User: What surface does this minibinder cover on its target, a tail assembly chaperone?

Target: MKKLPAIELKEYEIDEVDGEFVHNVTNTERHPLFFNNKSMLVGKQYGILEKGLEQELFSMLGVVDKKAIKSFTNGDEVDSEQVIKITELLSIDHMKDIIWLAFVGAKNGECYDLEEFKEKYDEDFQTTLGVYMEVLMSNFKENNQPNAFKTGLAKSVASLGGKK

Starting binder: SKHLKRVLSIIAEKLAEFLEDILEDPDVDDETKRFAVEKAINLYRLIKDFGLDNEKLRRRVKAMIARYSNFVTDEETIEEAEEVLAQ

Co-folded model of the target and the binder:
Amino acid sequence: MKKLPAIELKEYEIDEVDGEFVHNVTNTERHPLFFNNKSMLVGKQYGILEKGLEQELFSMLGVVDKKAIKSFTNGDEVDSEQVIKITELLSIDHMKDIIWLAFVGAKNGECYDLEEFKEKYDEDFQTTLGVYMEVLMSNFKENNQPNAFKTGLAKSVASLGGKK
Amino acid sequence: SKHLKRVLSIIAEKLAEFLEDILEDPDVDDETKRFAVEKAINLYRLIKDFGLDNEKLRRRVKAMIARYSNFVTDEETIEEAEEVLAQ
């Protein structure tokens, strides 16, 4: 039995109380996430995905490369190649796009489109990063043979070390 | 840098979960588990030496390394594992 990541989607009302506007949550829905072939097709259609989702996981694995850790530990420049690549993937809009694709993949019919989803998805950067990572890891386990971790690790090192 | 440490702490926690799942999976071969242990050693150093201030995660990763260190075969990595476990 496979455990799926999940998110909360919220509905709001804006009220006026004593001349001030207040933002009230009126409904909360819990939804499963499952990145599958439907997610992939929609992602390509929307221009969200160019690369396989596995490559994003392998880029995150780059933080545990020996060179990257030495750079962090020695107080080297924050703008190292490894930090730059992680920063590119850590766009909150991109992470929400990927989470939405997993939301779409888990549905058996109509579901919120991307705009509606982003209006109802109201989690901070840290929560979103955690959910994004769970989607990446879950997708890898679902779609890969045992040895694919080793192959992806080699790609991660090449990406962080530059092209040769 | 405070933002980077918080980002790395979240990533490190999820990667520890991922590495542990790989190491616990009987369908994963020994060579892949060896790479997972190597990454766990590096993850420990990220947590401790860069200072992610997450003692629970540090102990969890150290325990993972202790449990699965038998997959490490090269001399350099064995020495690194021993250094971690001595801390």
């Amino acid at each position: 039995m496979k455990k799926l990541p999940a998110i909360e989607l919220k509905e709001y009302e804006i009220d006026e109380v004593d001349g001030e506007f207040v933002h009230n949550v009126t409904n909360t829905e819990r939804h499963p996430l499952f990145f599958n072939n439907k997610s992939m097709l929609v992602g390509k259609q929307y221009g969200i995905l160019e690369k396989g989702l596995e490559q994003e996981l392998f880029s995150m694995l780059g933080v545990v490369d020996k060179k990257a850790i030495k750079s962090f530990t020695n107080g080297d420049e924050v703008d190292s190649e490894q930090v730059i690549k992680i920063t590119e993937l850590l766009s909150i809009d991109h992470m929400k796009d990927i989470i939405w694709l997993a939301f779409v993949g888990a549905k058996n019919g109509e579901c919120y489109d991307l705009e509606e989803f982003k209006e109802k998805y109201d989690e901070d950067f840290q929560t979103t990063l955690g959910v994004y990572m769970e989607v990446l890891m879950s997708n890898f386990k679902e779609n890969n043979q045992p040895n694919a971790f080793k192959t992806g690790l080699a790609k991660s090192v090449a990406s962080l070390g530059g092209k040769k | 840098s405070k933002h980077l440490k918080r980002v790395l702490s979240i990533i490190a926690e999820k990667l520890a979960e991922f590495l542990e799942d790989i190491l616990e999976d009987p369908d994963v071969d020994d060579e892949t588990k060896r790479f997972a242990v190597e990454k766990a050693i590096n993850l420990y150093r990220l947590i401790k030496d860069f200072g992610l201030d997450n003692e629970k995660l540090r102990r969890r990763v150290k325990a993972m390394i202790a449990r699965y260190s038998n997959f490490v075969t090269d001399e350099e990595t064995i020495e690194e594992a021993e250094e971690v476990l001595a801390q």

Expert: It covers a largely helical, hydrophobic face with charged edges. The binder's first helix runs along the target from Phe125 to Lys141 and reaches Leu57 and Leu61. Its second helix meets target Val64, Phe72, Phe149 and Leu153, and its fourth helix pairs with Lys66. All structures and outcomes here are computed, with the modelled interface judged in place of any measurement.

User: I'm thinking about Arg6Glu, Leu43Val and Glu80Arg for the binder. Worth it?

Expert: Probably not; binding is predicted to fall. Glu6 gains a hydrogen bond to target Gln126, and Val43 still touches target Val64. But Arg80 replaces a salt bridge to target Lys66 with a like charge, a plausible cost. The starting design remains the baseline.

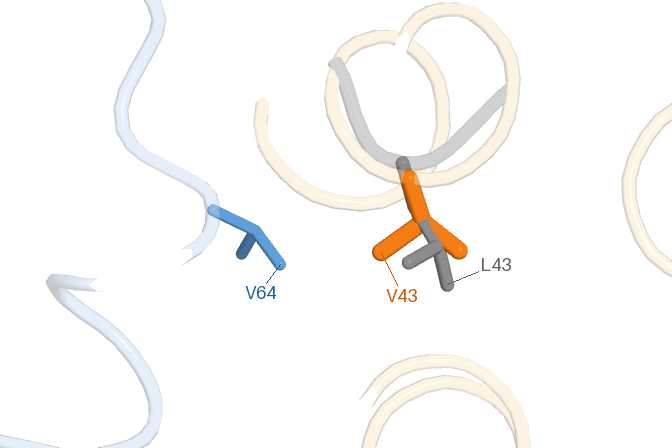
Leu43Val beside target Val64, with the old side chain gray, the new one orange and target residues blue. Dashes in these pictures mark polar contacts in a single prediction; only those that persist from model to model count as bonds in the text.

User: How would Asp21Val and Thr32Asp change engagement with the target?

Expert: They strengthen it in the prediction. Position 21, on the first helix, trades a salt bridge with target Lys141 for packing against Met137 and Phe140, greasy neighbours that suit valine. Position 32, on the second helix, gives up target Asn147 and Phe149 and touches Leu153. Either mutation could be responsible, and both enter the baseline.

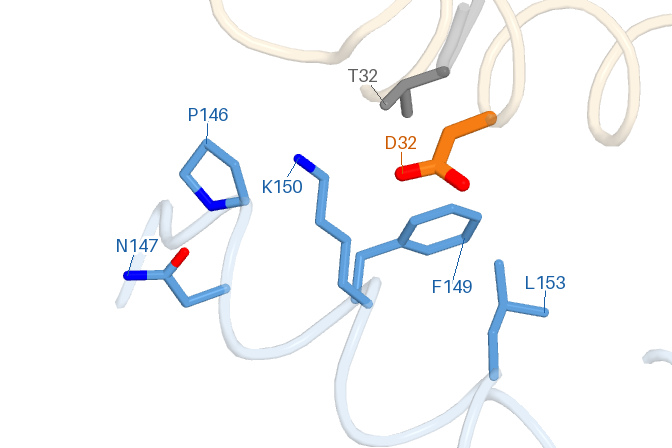
Thr32Asp among target Asn147, Phe149, Lys150 and Leu153.

User: Do Phe18His, Phe35Trp and Lys39Tyr give better affinity than the baseline has?

Expert: No, predicted affinity is far poorer, and the mutant has no reliable placement on the target. In the baseline, Phe18 nestles among target Leu57, Phe58, Leu61, Met137 and Phe140, while Phe35 meets Leu61 and Leu153, and Lys39 meets Val64. Polar histidine may suit that oily pocket badly, or the larger rings may crowd the second helix.

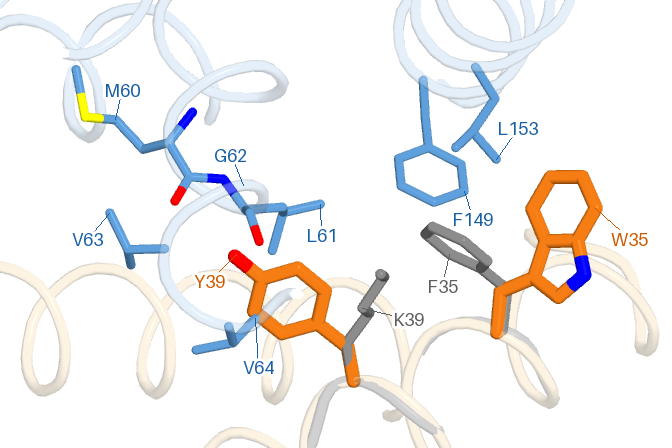
Lys39Tyr and Phe35Trp, laid onto the earlier design's pose, near target Leu61, Val64 and Leu153.

User: Is binding impaired by Asp25Ser and Asn42Ser?

Expert: Yes, severely, according to the model. Loop position 25 only grazes target Asn144 either way. Asn42, on the second helix, hydrogen bonds to the backbone of target Val64; the shorter serine keeps the touch but loses the bond. Binder Leu8 and Leu46 also leave target Phe72, so that bond may help seat the helices.

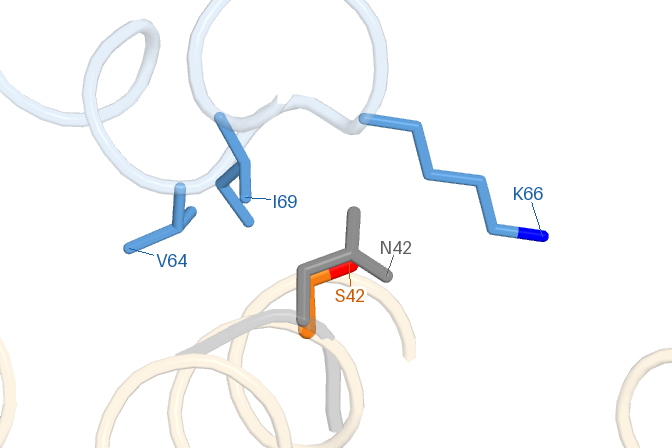
Asn42Ser near target Val64, Lys66 and Ile69.

User: Would Leu15Val, Phe35Met and Asp49Gly tighten or loosen the grip?

Expert: Loosen it greatly, the prediction says, with no trustworthy bound arrangement. Baseline Leu15 rests on target Met60 and Leu61, which valine may be too short to reach. Methionine removes the ring lying against target Leu61 and Leu153. Asp49 hardly meets target Thr73, but glycine can destabilize a helix. These possibilities can't be separated.

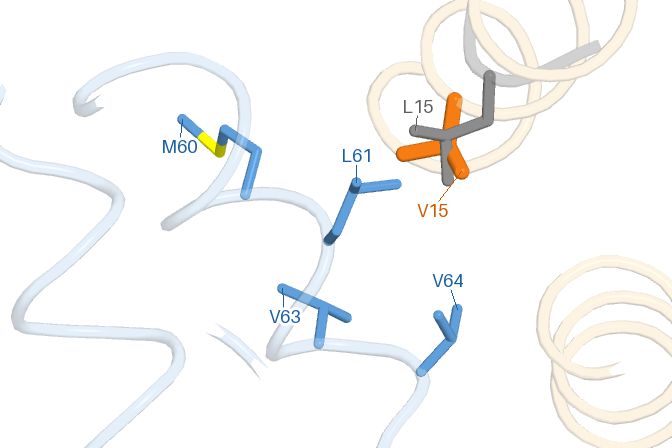
Leu15Val beside target Met60, Leu61, Val63 and Val64.

User: Do Leu15Met, Asp27Met and Asp32Trp improve binding, or are they a liability?

Expert: They're a large predicted liability. Met15 keeps target Met60 and Leu61, Met27 settles on Pro146, and Trp32 moves from Leu153 to Phe149, Ala154 and Val157. Meanwhile binder Lys14 loses packing with target Glu134, Phe35 leaves Leu153, and Arg45 approaches the similarly charged Lys66. The added bulk may displace more useful contacts.

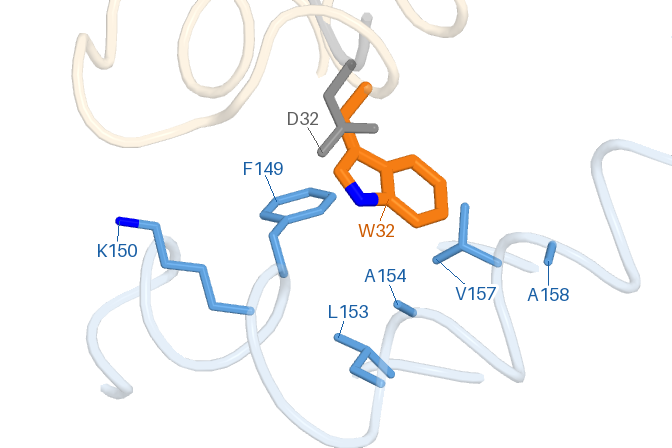
Asp32Trp near target Phe149, Leu153, Ala154 and Val157.

User: Are Asp29Asn and Glu80Asp worth making?

Expert: Not for binding; little change is expected. Neutral Asn29, in the loop, loses the salt bridge to target Lys150, and the shorter Asp80 scarcely reaches target Lys66. These bridges seem dispensable here, though a new contact between binder Leu8 and target Val63 could compensate. The baseline stays.

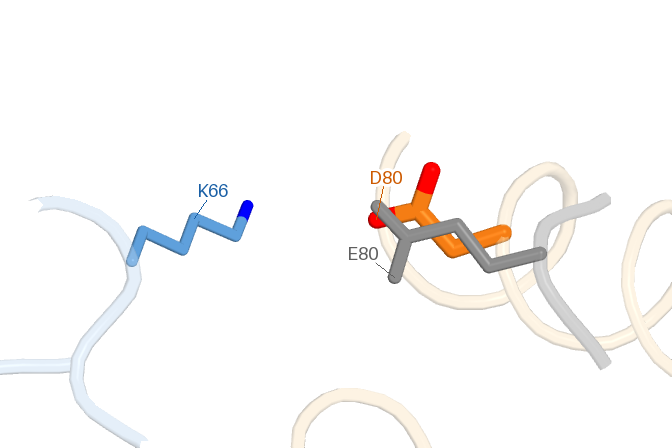
Glu80Asp beside target Lys66.

User: What would Glu17Met, Phe18Tyr and Asp32Gln do to engagement?

Expert: They weaken it sharply in the model, which finds no dependable binding position. The mutant removes the acid pairing Glu17 with target Lys141, adds a hydroxyl to the ring in the Leu57 and Phe140 pocket, and drops the charge at position 32, near target Leu153. Without a credible structure, the cause stays open.

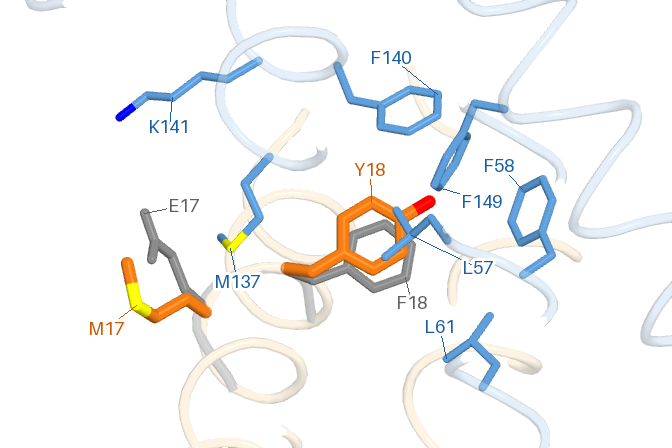
Phe18Tyr and Glu17Met near target Leu57, Met137, Phe140 and Lys141.

User: Do His3Tyr, Arg6Glu and Val21Asp beat the baseline's affinity?

Expert: No, predicted affinity is poorer. Tyr3 loses histidine's hydrogen bond to target Gln126 and only brushes Phe125, while Glu6 slips away from Gln126. Asp21 regains the salt bridge with target Lys141 but abandons Met137 and Phe140. That fits a preference for hydrophobic packing at 21, without isolating it.

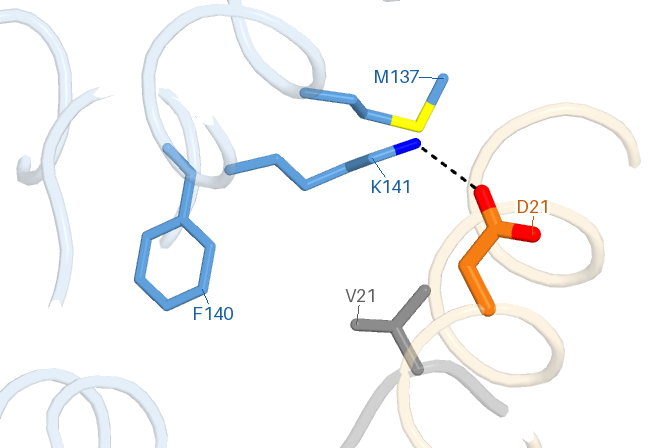
Val21Asp near target Met137, Phe140 and Lys141.

User: Do Lys14Tyr, Val28Asn and Asp49Ala impair binding?

Expert: Not at all; it's predicted to be enhanced. Lys14, on the first helix, touches target Met133 and forms a salt bridge with Glu134. Tyrosine spreads its ring across Met133, Glu134 and Met137, and hydrogen bonds to Glu134 and the Gly130 backbone. Val28 has no lasting contact, whereas Asn28 bonds to the backbone of target Asn147. Ala49, like the aspartate, just skims target Thr73. The new bonds plausibly help, and all three mutations join the baseline.

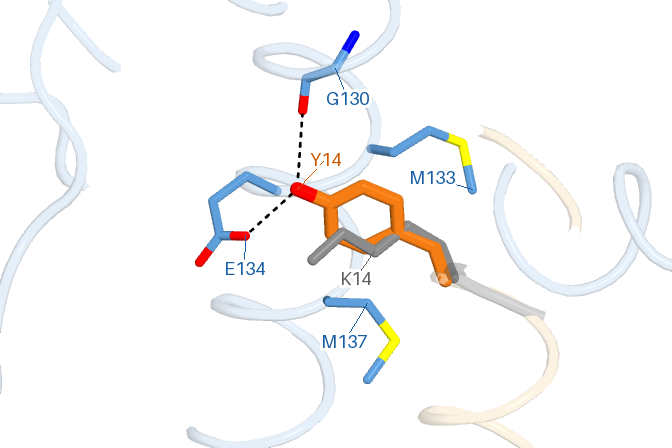
Lys14Tyr with target Gly130, Met133, Glu134 and Met137.

User: Would Phe18Tyr with Ala36Ser make the grip tighter or looser?

Expert: Neither, likely, going by the prediction. Tyr18 keeps the same target pocket residues, so the hydroxyl can be accommodated here. Ser36 loses alanine's contact with target Phe149, and the binder's loop loses its hydrogen bonds to Asn147. New packing of binder Leu19 and Phe35 on target Leu61 may offset this. Neither mutation is kept.

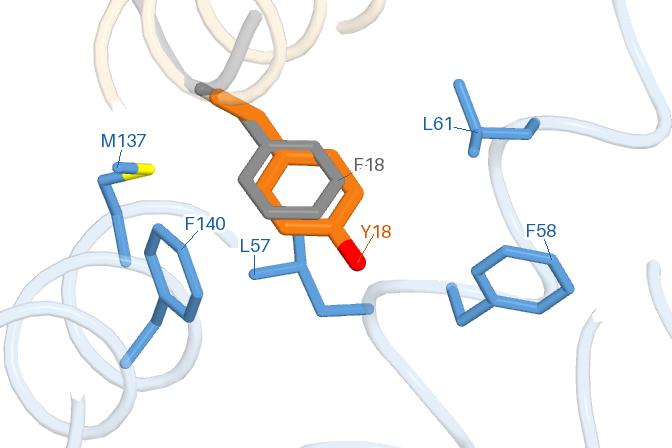
Phe18Tyr among target Leu57, Phe58, Leu61, Met137 and Phe140.

User: Are Asp25Asn, Phe35Leu and Phe50Gln an improvement or a liability?

Expert: They improve predicted binding. Asn25 loses a hydrogen bond to target Asn144, but Leu35 retains target Phe149 and Leu153 and adds Lys150. Gln50 stays against target Phe72 and turns plain contact with Thr73 into a hydrogen bond. Binder Asp32 also gains a salt bridge to target Lys150, perhaps because leucine lets the helix settle differently. All three go into the baseline.

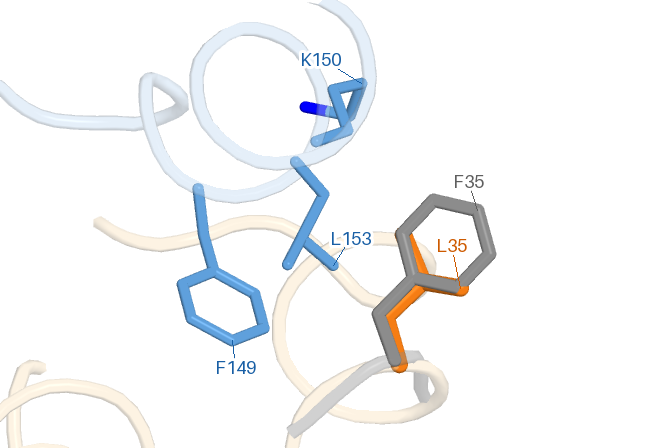
Phe35Leu against target Phe149, Lys150 and Leu153.

User: Is it worth trying Tyr14Ala, Asp32Ser and Arg45Asp?

Expert: Probably not; a drop in binding is predicted. Ala14 keeps only target Met133, losing tyrosine's hydrogen bonds. Baseline Asp32 bonds to the backbone of target Ala148, Phe149 and Lys150 and pairs with that lysine's charge, a natural fit for an acid at the start of a helix. Serine just bonds to Asn147. Asp45 removes a like charge near target Lys66, but that apparently can't cover the losses.

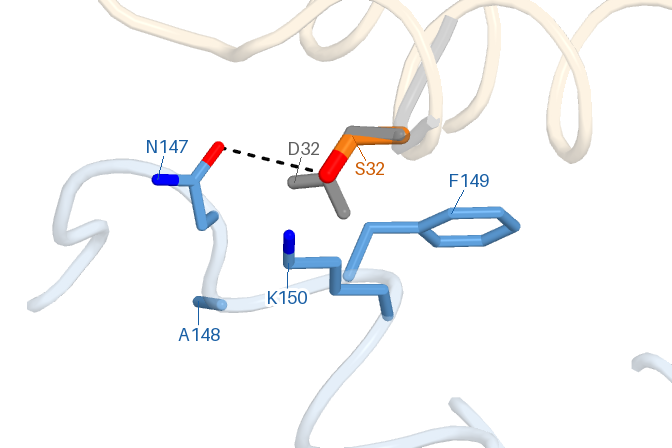
Asp32Ser near target Asn147, Ala148, Phe149 and Lys150.

User: How would engagement change with Glu17Ala, Asn42Leu and Glu76Tyr?

Expert: It is predicted to weaken greatly. Ala17 and Tyr76 lose salt bridges to target Lys141 and Lys66, respectively. Leu42 touches target Asp65, Lys66 and Ile69, but its side chain cannot bond to the Val64 backbone. Serine also loses that bond in a much weaker mutant, which suggests asparagine matters, although neither replacement comes alone.

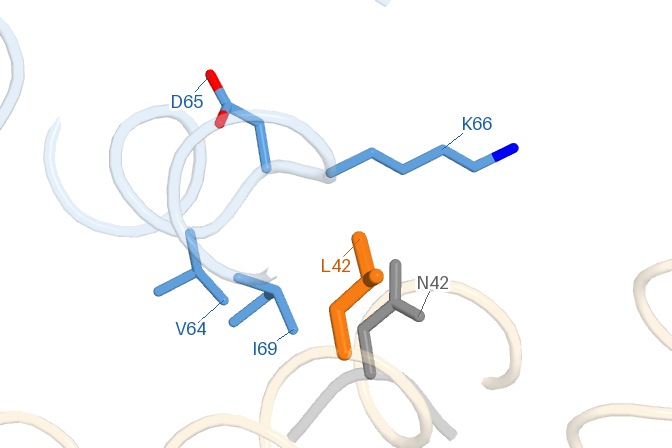
Asn42Leu near target Val64, Asp65, Lys66 and Ile69.

User: Do Ile11Met and Phe18Tyr offer better affinity than the baseline?

Expert: No, far poorer affinity is predicted. Position 11, on the first helix, swings from target Leu129 to Met60, Val63 and Leu90. Tyr18 loses target Phe58 and Phe149, and the binder's loop lets go of Asn147. Since Tyr18 is tolerated alongside Ser36, the trouble may be methionine, the combination or the changed baseline.

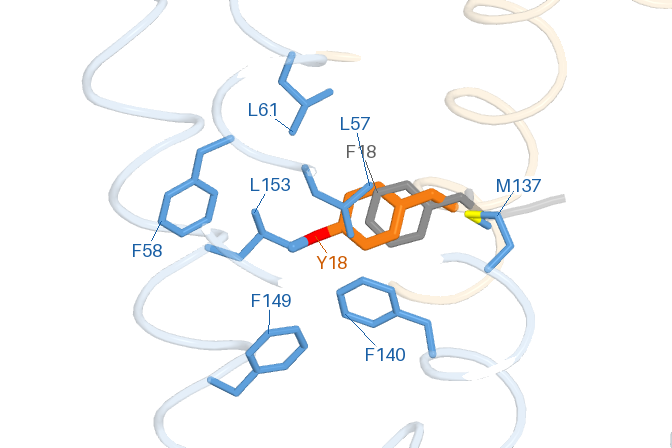
Phe18Tyr near target Leu57, Phe58, Phe140 and Phe149.

User: Is binding harmed by Ile11Trp, Tyr14Trp and Ile22Pro?

Expert: Yes, badly in the prediction, and no convincing complex forms. Baseline Ile11 rests on target Leu129, and Ile22 on Phe140 and Phe149. Tryptophans may crowd the interface, Trp14 lacks the hydroxyl suited to target Gly130 and Glu134, and proline probably distorts the first helix.

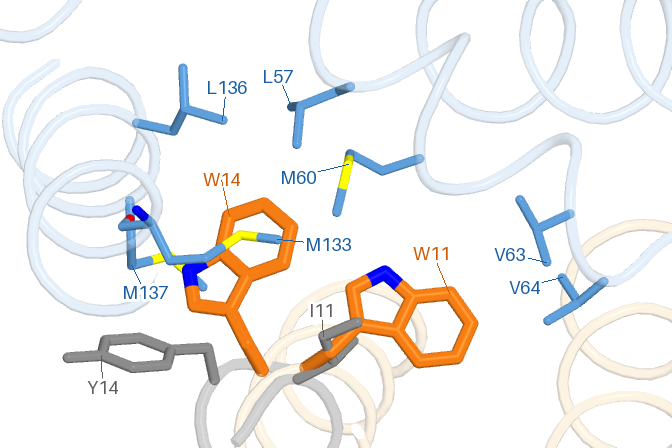
Tyr14Trp and Ile11Trp near target Met60, Val63, Met133 and Met137.

User: Which design comes out best overall?

Expert: The one carrying Lys14Tyr, Asp21Val, Asp25Asn, Val28Asn, Thr32Asp, Phe35Leu, Asp49Ala and Phe50Gln. It is predicted to bind far better than the start, with a confidently modelled interface.

Final binder: SKHLKRVLSIIAEYLAEFLEVILENPDNDDEDKRLAVEKAINLYRLIKAQGLDNEKLRRRVKAMIARYSNFVTDEETIEEAEEVLAQ

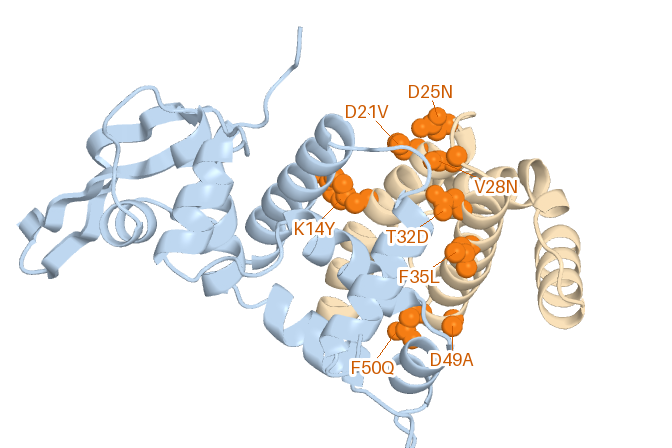
The whole final complex, with the target pale blue, the binder pale orange and side chains that differ from the start as orange spheres.

User: So what does this target want from a binder?

Expert: The predictions favor a hydrophobic centre ringed by well-placed hydrogen bonds, though mutations come in groups, so individual roles are inferred. On the binder's first helix, that means Phe18 in the pocket around target Leu57 and Phe140, supported by aliphatic Ile11, Leu15, Val21 and Ile22, with Tyr14 reaching target Gly130 and Glu134. Binder Asn28 and Asp32 hold the target from Asn147 to Lys150, beside a compact Leu35. Farther along, Asn42 bonds to the target's Val64 backbone and Gln50 to Thr73, while acids face target Lys141 and Lys66.

The predictions argue against tryptophan at binder positions 11, 14, 32 or 35, proline or glycine within the contacting helices, a positive charge at 80, and replacing Asn42. Tyrosine at 18 is at best neutral in these mutants, so phenylalanine remains the favored choice.